A tryptophan on a beta strand, with aliphatic side chains and a lysine- and arginine-bearing loop nearby, marks this site on the signal recognition particle 19 kDa protein from Ignisphaera. The binder is a nanobody, numbered sequentially along its chain. Every structure and outcome here comes from computation, not experiment.

Target: MDAIMDVKILWMHYFDCSLPRRLGRKLPKHLCIERPKPDEILDACKEIGISCEYLENKKYPRIWYKLSGMILAHTAERKYQLLKKIAVIMLKRRRSKTST

Starting nanobody: QVQLVESGGGLVQPGGSLRLSCAASGFTSDYYAMGWYRQAPGKQRELVARFISDDDTIYADSVKGRFTISGDNAKNTVYLQMNSLKPEDTAVYYCNAVEFDDEYPDTAKSYWGQGTQVTVSS

Folding the sequences together gives this model.
């Protein structure tokens, strides 16, 4: 019998400082990321120890109607807690780059 | 319920080839994507390849040019052709399927096979 594990869909716009919450941002301004890049999220997933994939806007238009790119995260963690963990790592890494 | 059955693992020498198969049944949506992950002892489970369509596949950098994923939509089956195998490819290989909901596209379900061992050793 095959096991079912949770997967969470994280849209790129969830993290994006340039958008108001009513247009899809889910993180508060002090945790959002300016122009987030998919690789930054994938690297954060790796640091957390979960498997993530980035899917561009592709062949399933009904699913990709939001046009911001999709991250699939294989985890049982609640979506908002996961978003916060990823954002903290992304912000920390951006600060490290500017201090060097 | 969705079930995934892997086959094709085994012991092979460096430079050899193996072909993995995963047959799926029980999807309730027309929108799903099958793929392969692997996990070596002491390491995180990592994506190897994702098959979305004949024209839309994803590979890990470490396997590009050596591994090919393909699908047979008539049989709900994906294959992973693994060529030029290296000792670092040794792992349990897991079939994975992500099924997207027709009505609520922000939700998905993930299904895993039991895994098949691939060992690359002289």
């Amino acid at each position: 019998m095959d096991a079912i594990m949770d997967v969470k869909i994280l849209w790129m716009h969830y993290f994006d400082c340039s958008l108001p919450r009513r247009l899809g941002r889910k993180l508060p301004k002090h945790l959002c990321i300016e122009r987030p890049k998919p690789d930054e999220i994938l690297d954060a997933c790796k640091e957390i120890g979960i498997s993530c994939e980035y899917l561009e806007n592709k062949k399933y238009p009904r699913i990709w109607y939001k046009l911001s790119g999709m991250i699939l995260a294989h985890t049982a963690e609640r979506k908002y807690q996961l978003l916060k963990k990823i954002a903290v790592i992304m912000l920390k890494r951006r600060r490290s780059k500017t201090s060097t | 319920q969705v079930q995934l059955v892997e086959s094709g693992g085994g012991l092979v020498q460096p430079g050899g080839s193996l072909r993995l198969s995963c047959a799926a049944s029980g999807f309730t949506s027309d929108y799903y994507a099958m793929g392969w992950y692997r996990q070596a002892p002491g390491k995180q489970r990592e994506l190897v390849a994702r098959f979305i369509s004949d024209d839309d596949t994803i590979y890990a950098d470490s396997v590009k040019g050596r591994f090919t994923i393909s699908g047979d939509n008539a049989k709900n089956t994906v294959y992973l052709q693994m060529n030029s195998l290296k000792p670092e490819d040794t792992a349990v290989y897991y079939c994975n399927a992500v099924e997207f909901d027709d009505e609520y596209p922000d939700t998905a379900k993930s299904y895993w096979g039991q895994g098949t061992q691939v060992t690359v050793s002289s």

At the outset, the nanobody's CDR3 lies against the target's Ile9, Trp11, Met70 and Leu72, while its framework meets Glu53 and His74. Each mutant is compared with the parent, the best design up to that point. Mutations are always in the nanobody, and the partners they contact are target residues.

What happens when A33L in CDR1 is paired with D54E in CDR2?

Result: The mutant ties with the parent in silico and is set aside. Ala33 has no steady partner, and leucine only grazes Leu55. Position 54 makes no lasting contact with either acid. New packing by the nanobody's Tyr104 and Pro105 brings no net gain.

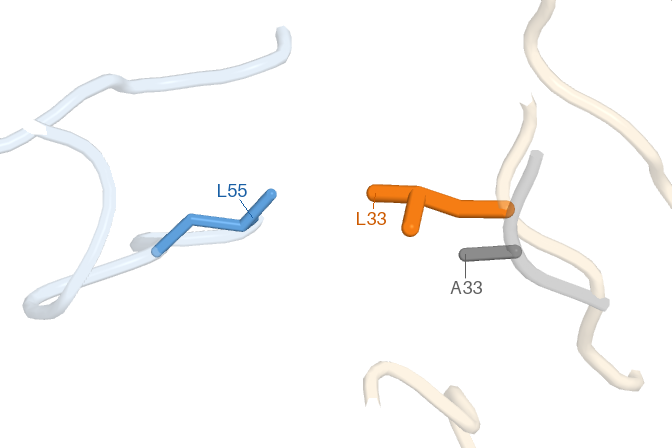
A33L beside target Leu55, with the old side chain gray, the new one orange and the target blue. Here and below, any dashes link polar atoms that lie close in one sampled model; only those that persist from model to model count as bonds in the text.

How do F100I and D106E fare together in CDR3?

Result: The pair underperforms in silico. In the parent, Phe100 rests on Ile9, Met70 and Leu72, while Asp106 hydrogen-bonds to Trp11 and forms a salt bridge with Lys66. The mutant has no reliable pose, so its contacts cannot be read.

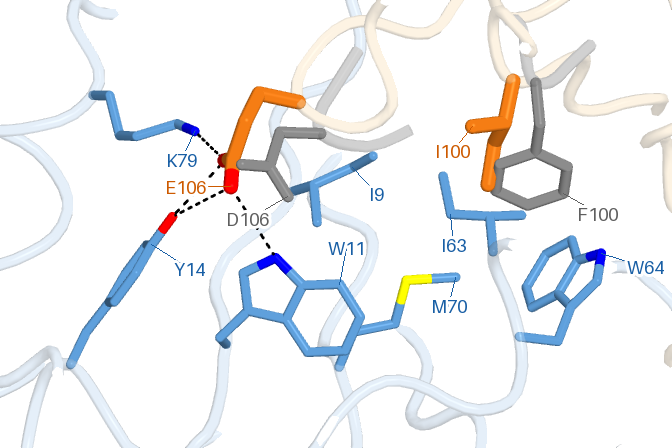
F100I and D106E near target Ile9, Trp11 and Met70.

What if F100I is combined with D106W?

Result: This mutant also underperforms in silico. It gives up the same aromatic ring and carboxylate, and again its placement is uncertain. Either mutation could be responsible.

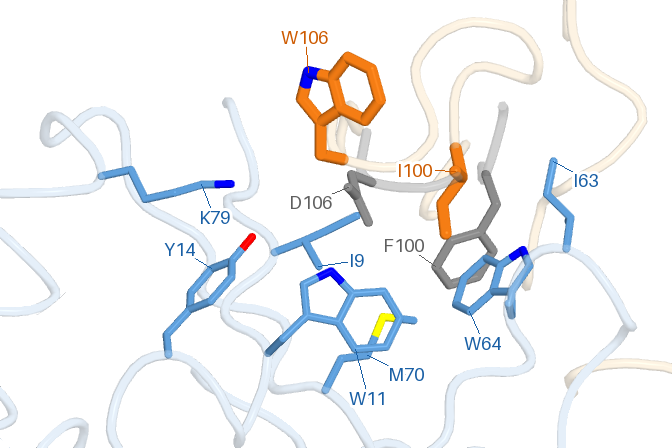
F100I and D106W near target Ile9, Trp11 and Met70.

What does P105V do in CDR3?

Result: It draws level in silico, and the parent stays. Proline brushes Ile9, Arg62 and Ile63, whereas valine brushes Ile9 and Trp11. In this parent, the two small nonpolar residues seem interchangeable.

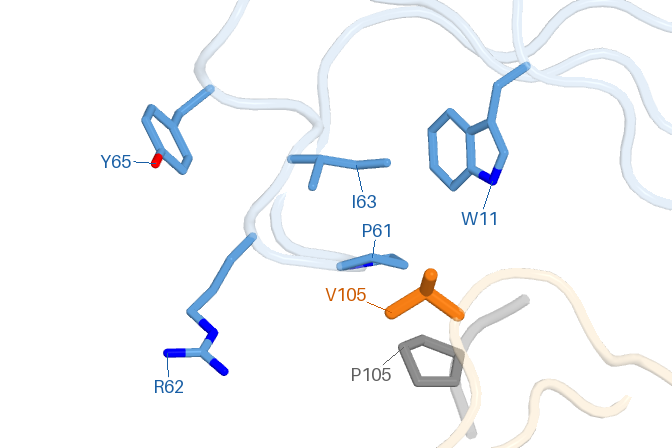
P105V near target Trp11, Arg62 and Ile63.

How does A108R, further along CDR3, compare?

Result: Arginine underperforms alanine in silico. Ala108 sits against Ile9, and the mutant cannot be placed with confidence. A long, charged side chain may not fit against that hydrophobic strand residue.

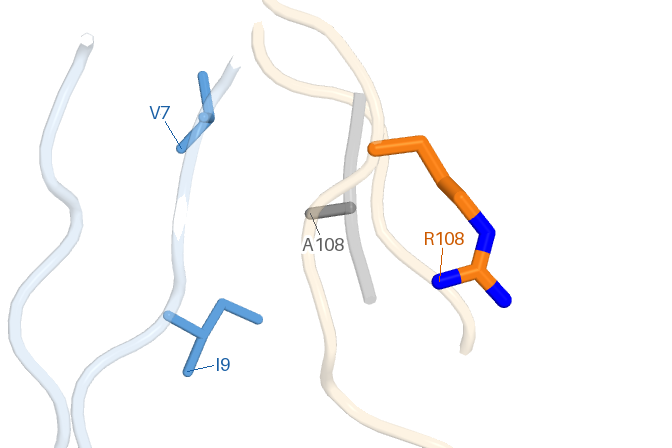
A108R near target Val7 and Ile9.

What follows from Y31E in CDR1 with K109R in CDR3?

Result: The mutant outperforms in silico and becomes the parent. Tyr31 lies against Tyr60 and Arg62, while Glu31 forms a salt bridge with Lys58. Either basic residue at 109 only skims Val7. The nanobody's Asp106 gains packing on Tyr60, while its residues 110 to 112 lose backbone hydrogen bonds and packing at the target's N-terminus. An acid facing the basic loop plausibly helps, but neither mutation is tested alone.

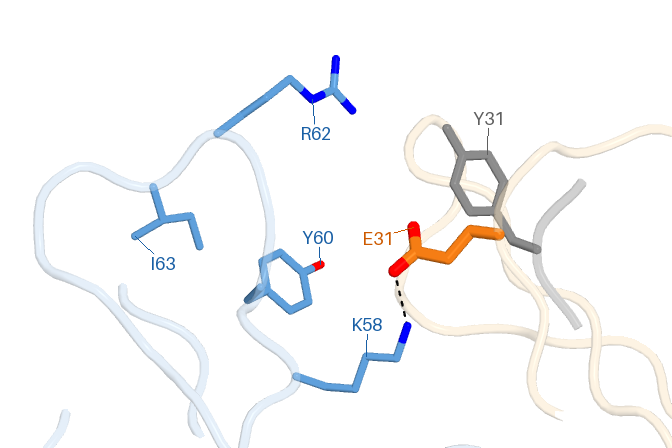
Y31E near target Lys58, Tyr60 and Arg62.

What does D54E do by itself?

Result: Nothing changes appreciably in silico, so Asp54 stays. Neither acid holds a steady contact, which probably leaves the extra methylene with little to affect.

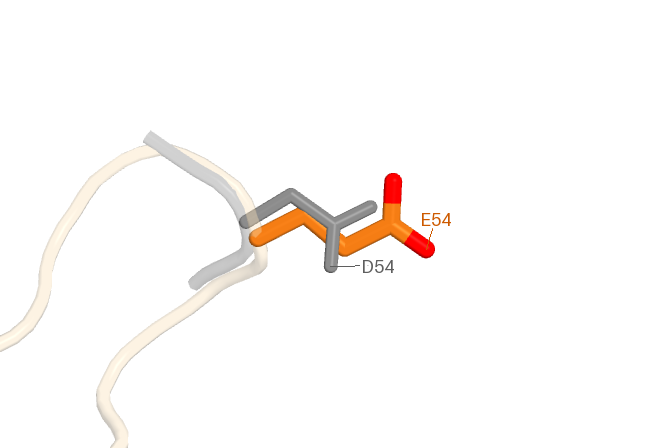
D54E, with no target residue close enough to draw.

How does E103Y in CDR3 fare?

Result: Tyrosine outperforms glutamate in silico and is carried forward. Both barely reach Arg62, although the nanobody's Ile58 regains the packing on Leu55 seen in the starting design. The contacts at 103 do not explain the gain.

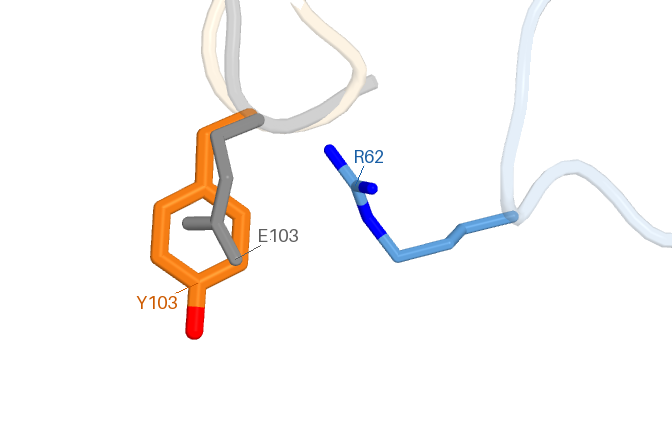
E103Y beside target Arg62.

What comes of pairing F100L with P105D?

Result: The mutant underperforms in silico by a wide margin. In the current parent, Phe100 packs against Ile9, Lys58 and Met70. Pro105 lies on Tyr60 and Pro61, with its backbone hydrogen-bonded to Trp11. Both replacements make only glancing contacts. Despite new contacts elsewhere, the nanobody's Asp106 loses its bonds to Tyr14 and Tyr60, and its Asp102 loses a backbone bond to Arg62. This suggests that CDR3 shifts as a whole.

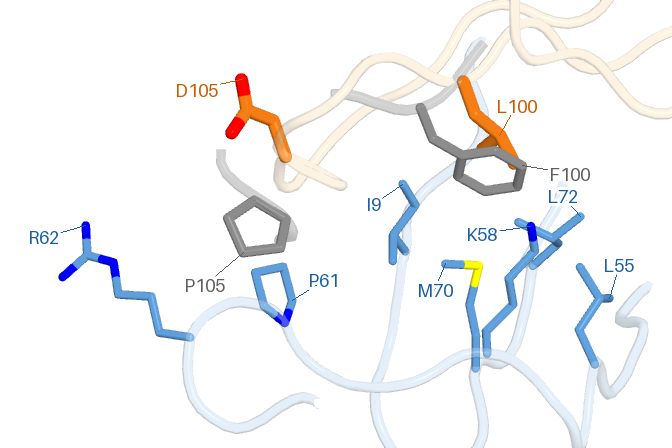
F100L and P105D near target Ile9, Lys58, Pro61 and Met70.

What is the effect of D56L in CDR2?

Result: Leucine heavily underperforms in silico. Asp56 packs against Asn57 and hydrogen-bonds to it. Leucine touches Glu56 and Asn57, but its side chain cannot hydrogen-bond, and the nanobody's Ile58 leaves Leu55. This polar spot appears to need a polar partner.

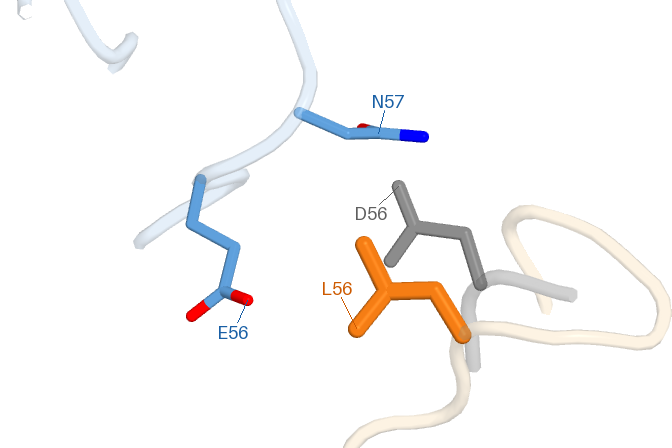
D56L beside target Glu56 and Asn57.

How does D102M in CDR3 compare?

Result: In silico, the mutant underperforms. Asp102 rests on Pro61 and holds Arg62 through both a salt bridge and a backbone hydrogen bond. Neutral methionine only grazes these residues, so the lost charge pairing is a likely cause.

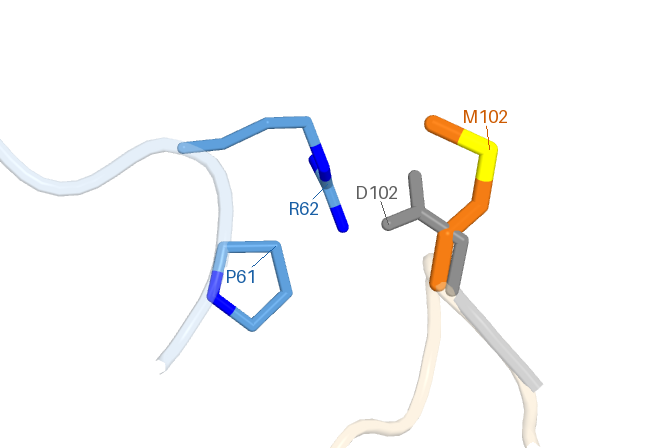
D102M beside target Pro61 and Arg62.

What happens with D106Y?

Result: It underperforms sharply in silico. In this parent, Asp106 hydrogen-bonds to Tyr14 and Tyr60, packs on Tyr60 and makes a backbone bond to Lys79. Tyrosine keeps most of this but trades Tyr14 for Arg62, and the nanobody's Asp102 loses its backbone bond to that arginine. A bulky neutral ring seems a poor substitute for a compact acid.

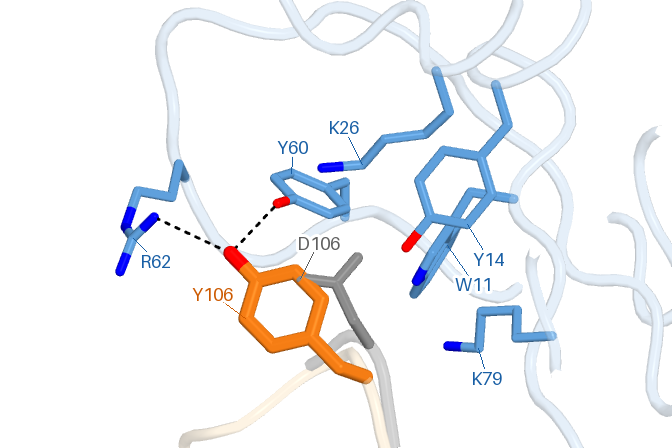
D106Y among target Tyr14, Tyr60, Arg62 and Lys79.

How do E31I and P105G fare together?

Result: The pair underperforms considerably in silico. Isoleucine exchanges the Lys58 salt bridge for packing on Tyr60. Glycine keeps the backbone bond to Trp11 but loses proline's packing on Tyr60 and Pro61. The nanobody's Asp56 also releases Asn57, and its Asp106 releases Tyr14. Lost charge and a looser loop could both contribute.

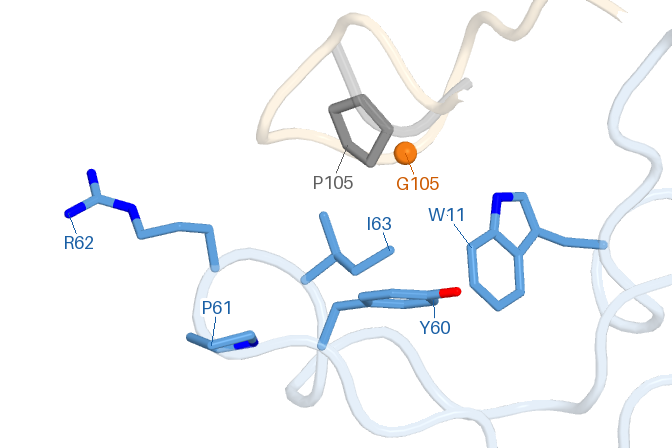
P105G near target Trp11, Tyr60 and Pro61.

What does D106S do?

Result: Serine greatly underperforms aspartate in silico. It keeps the bonds to Tyr14 and Lys79 and adds one to Trp11, but loses Tyr60. The backbone bond from the nanobody's Asp102 to Arg62 disappears again. Since a larger and a smaller hydroxyl-bearing residue both fall short, aspartate's charge and reach probably matter.

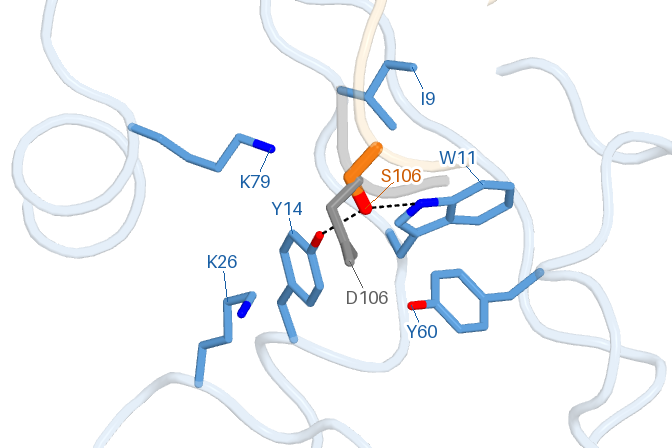
D106S among target Trp11, Tyr14, Tyr60 and Lys79.

What if F100L is combined with P105L?

Result: The mutant underperforms markedly in silico. Leu100 only brushes Ile9 and Met70, where phenylalanine packs firmly. Leu105 keeps Pro61 but loses Tyr60 and the Trp11 bond, and the nanobody's Asp102 loses its backbone bond to Arg62. Preserving hydrophobicity is apparently not enough for this pair.

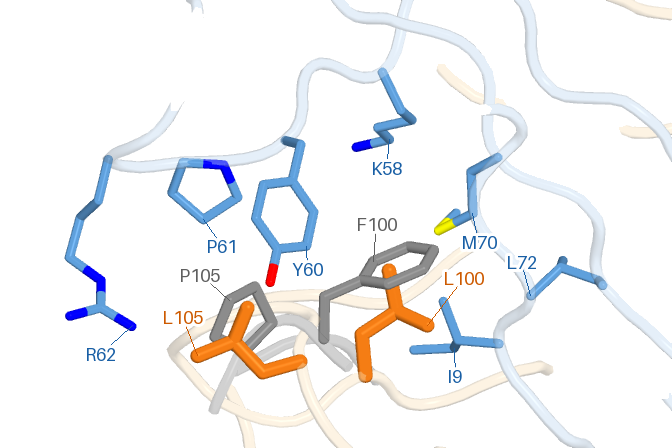
F100L and P105L near target Ile9, Tyr60, Pro61 and Met70.

How does F100I fare alongside R109M?

Result: In silico, this combination underperforms substantially. Isoleucine retains Ile9 and Met70 but not Lys58, while methionine skims Val7 just as arginine does. The nanobody's Asp102 again loses its backbone bond to Arg62. The missing aromatic ring is a plausible cause, though the lost charge at 109 may also count.

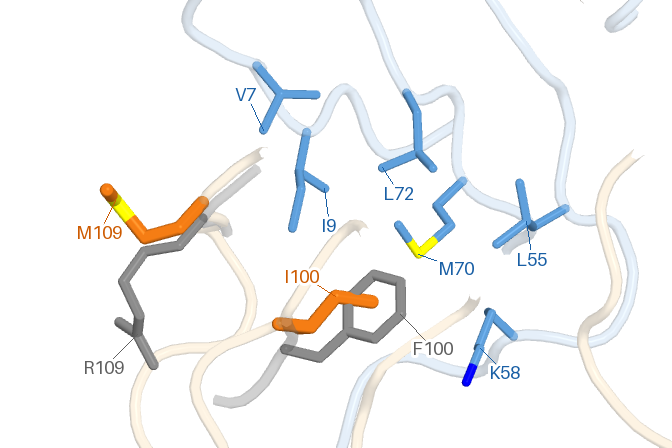
F100I and R109M near target Val7, Ile9, Lys58 and Met70.

What is the effect of A108T?

Result: Threonine underperforms by a large margin in silico. It adds Val7 to alanine's contact with Ile9, and the nanobody's Phe100 picks up Leu55. The added contacts do not explain the drop, although a branched side chain may crowd the strand.

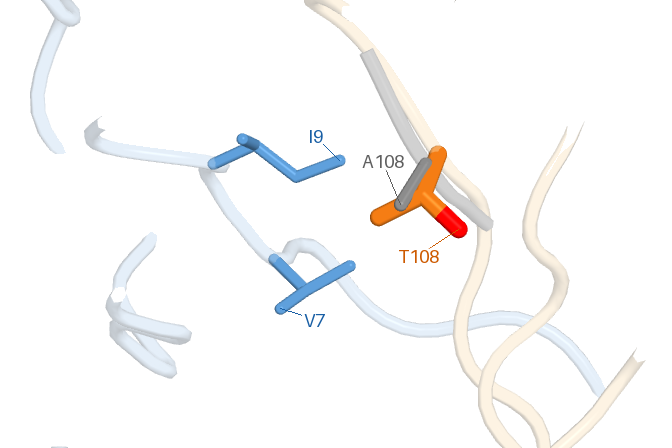
A108T beside target Val7 and Ile9.

How does A108V compare?

Result: Valine also underperforms heavily in silico, despite reaching Val7, Lys8 and Leu72 as well as Ile9. Charged, polar and nonpolar replacements for alanine all fare worse, which points to limited room at this position.

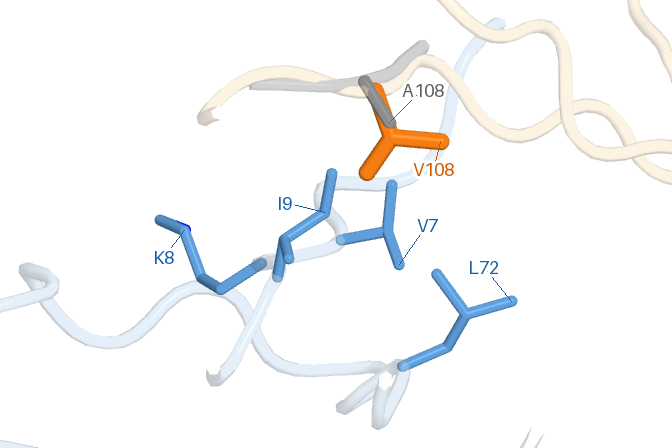
A108V among target Val7, Lys8, Ile9 and Leu72.

The best design overall carries Y31E, E103Y and K109R. It far outperforms the starting nanobody in silico, and its interface is predicted with confidence.

Final nanobody: QVQLVESGGGLVQPGGSLRLSCAASGFTSDEYAMGWYRQAPGKQRELVARFISDDDTIYADSVKGRFTISGDNAKNTVYLQMNSLKPEDTAVYYCNAVEFDDYYPDTARSYWGQGTQVTVSS

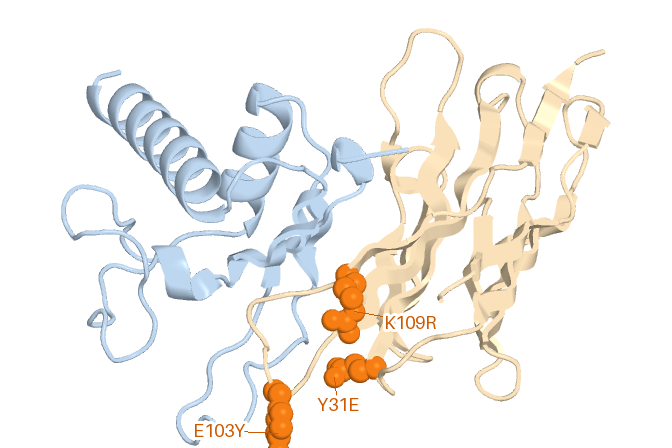
The final complex, with the target pale blue, the nanobody pale orange and side chains that differ from the start as orange spheres.

For this target, the predictions favor a nanobody with well-placed acids: Asp102 against Arg62, Asp106 between Tyr14 and Tyr60, and Asp56 beside Asn57. Glu31 facing Lys58 fits this pattern, although its effect is never isolated. The hydrophobic strand surface appears to suit a small Ala108 on Ile9 and an aromatic Phe100 on Ile9 and Met70, with Pro105 against Tyr60 and Pro61. The evidence for keeping Phe100 and Pro105 comes only from paired mutations, and valine at 105 is tolerated in the starting design. Tyr103 is favored for reasons the contacts leave open.

The nanobody's Tyr37 and Arg50 supply polar partners for Glu53, its Ile52 and Ile58 cover Leu55, and its Trp112 rests on Met5 and His74, though none of these is varied. The modelled changes to avoid are neutralizing the contacting aspartates, enlarging position 108 and, less certainly, replacing the ring at 100 with an aliphatic side chain.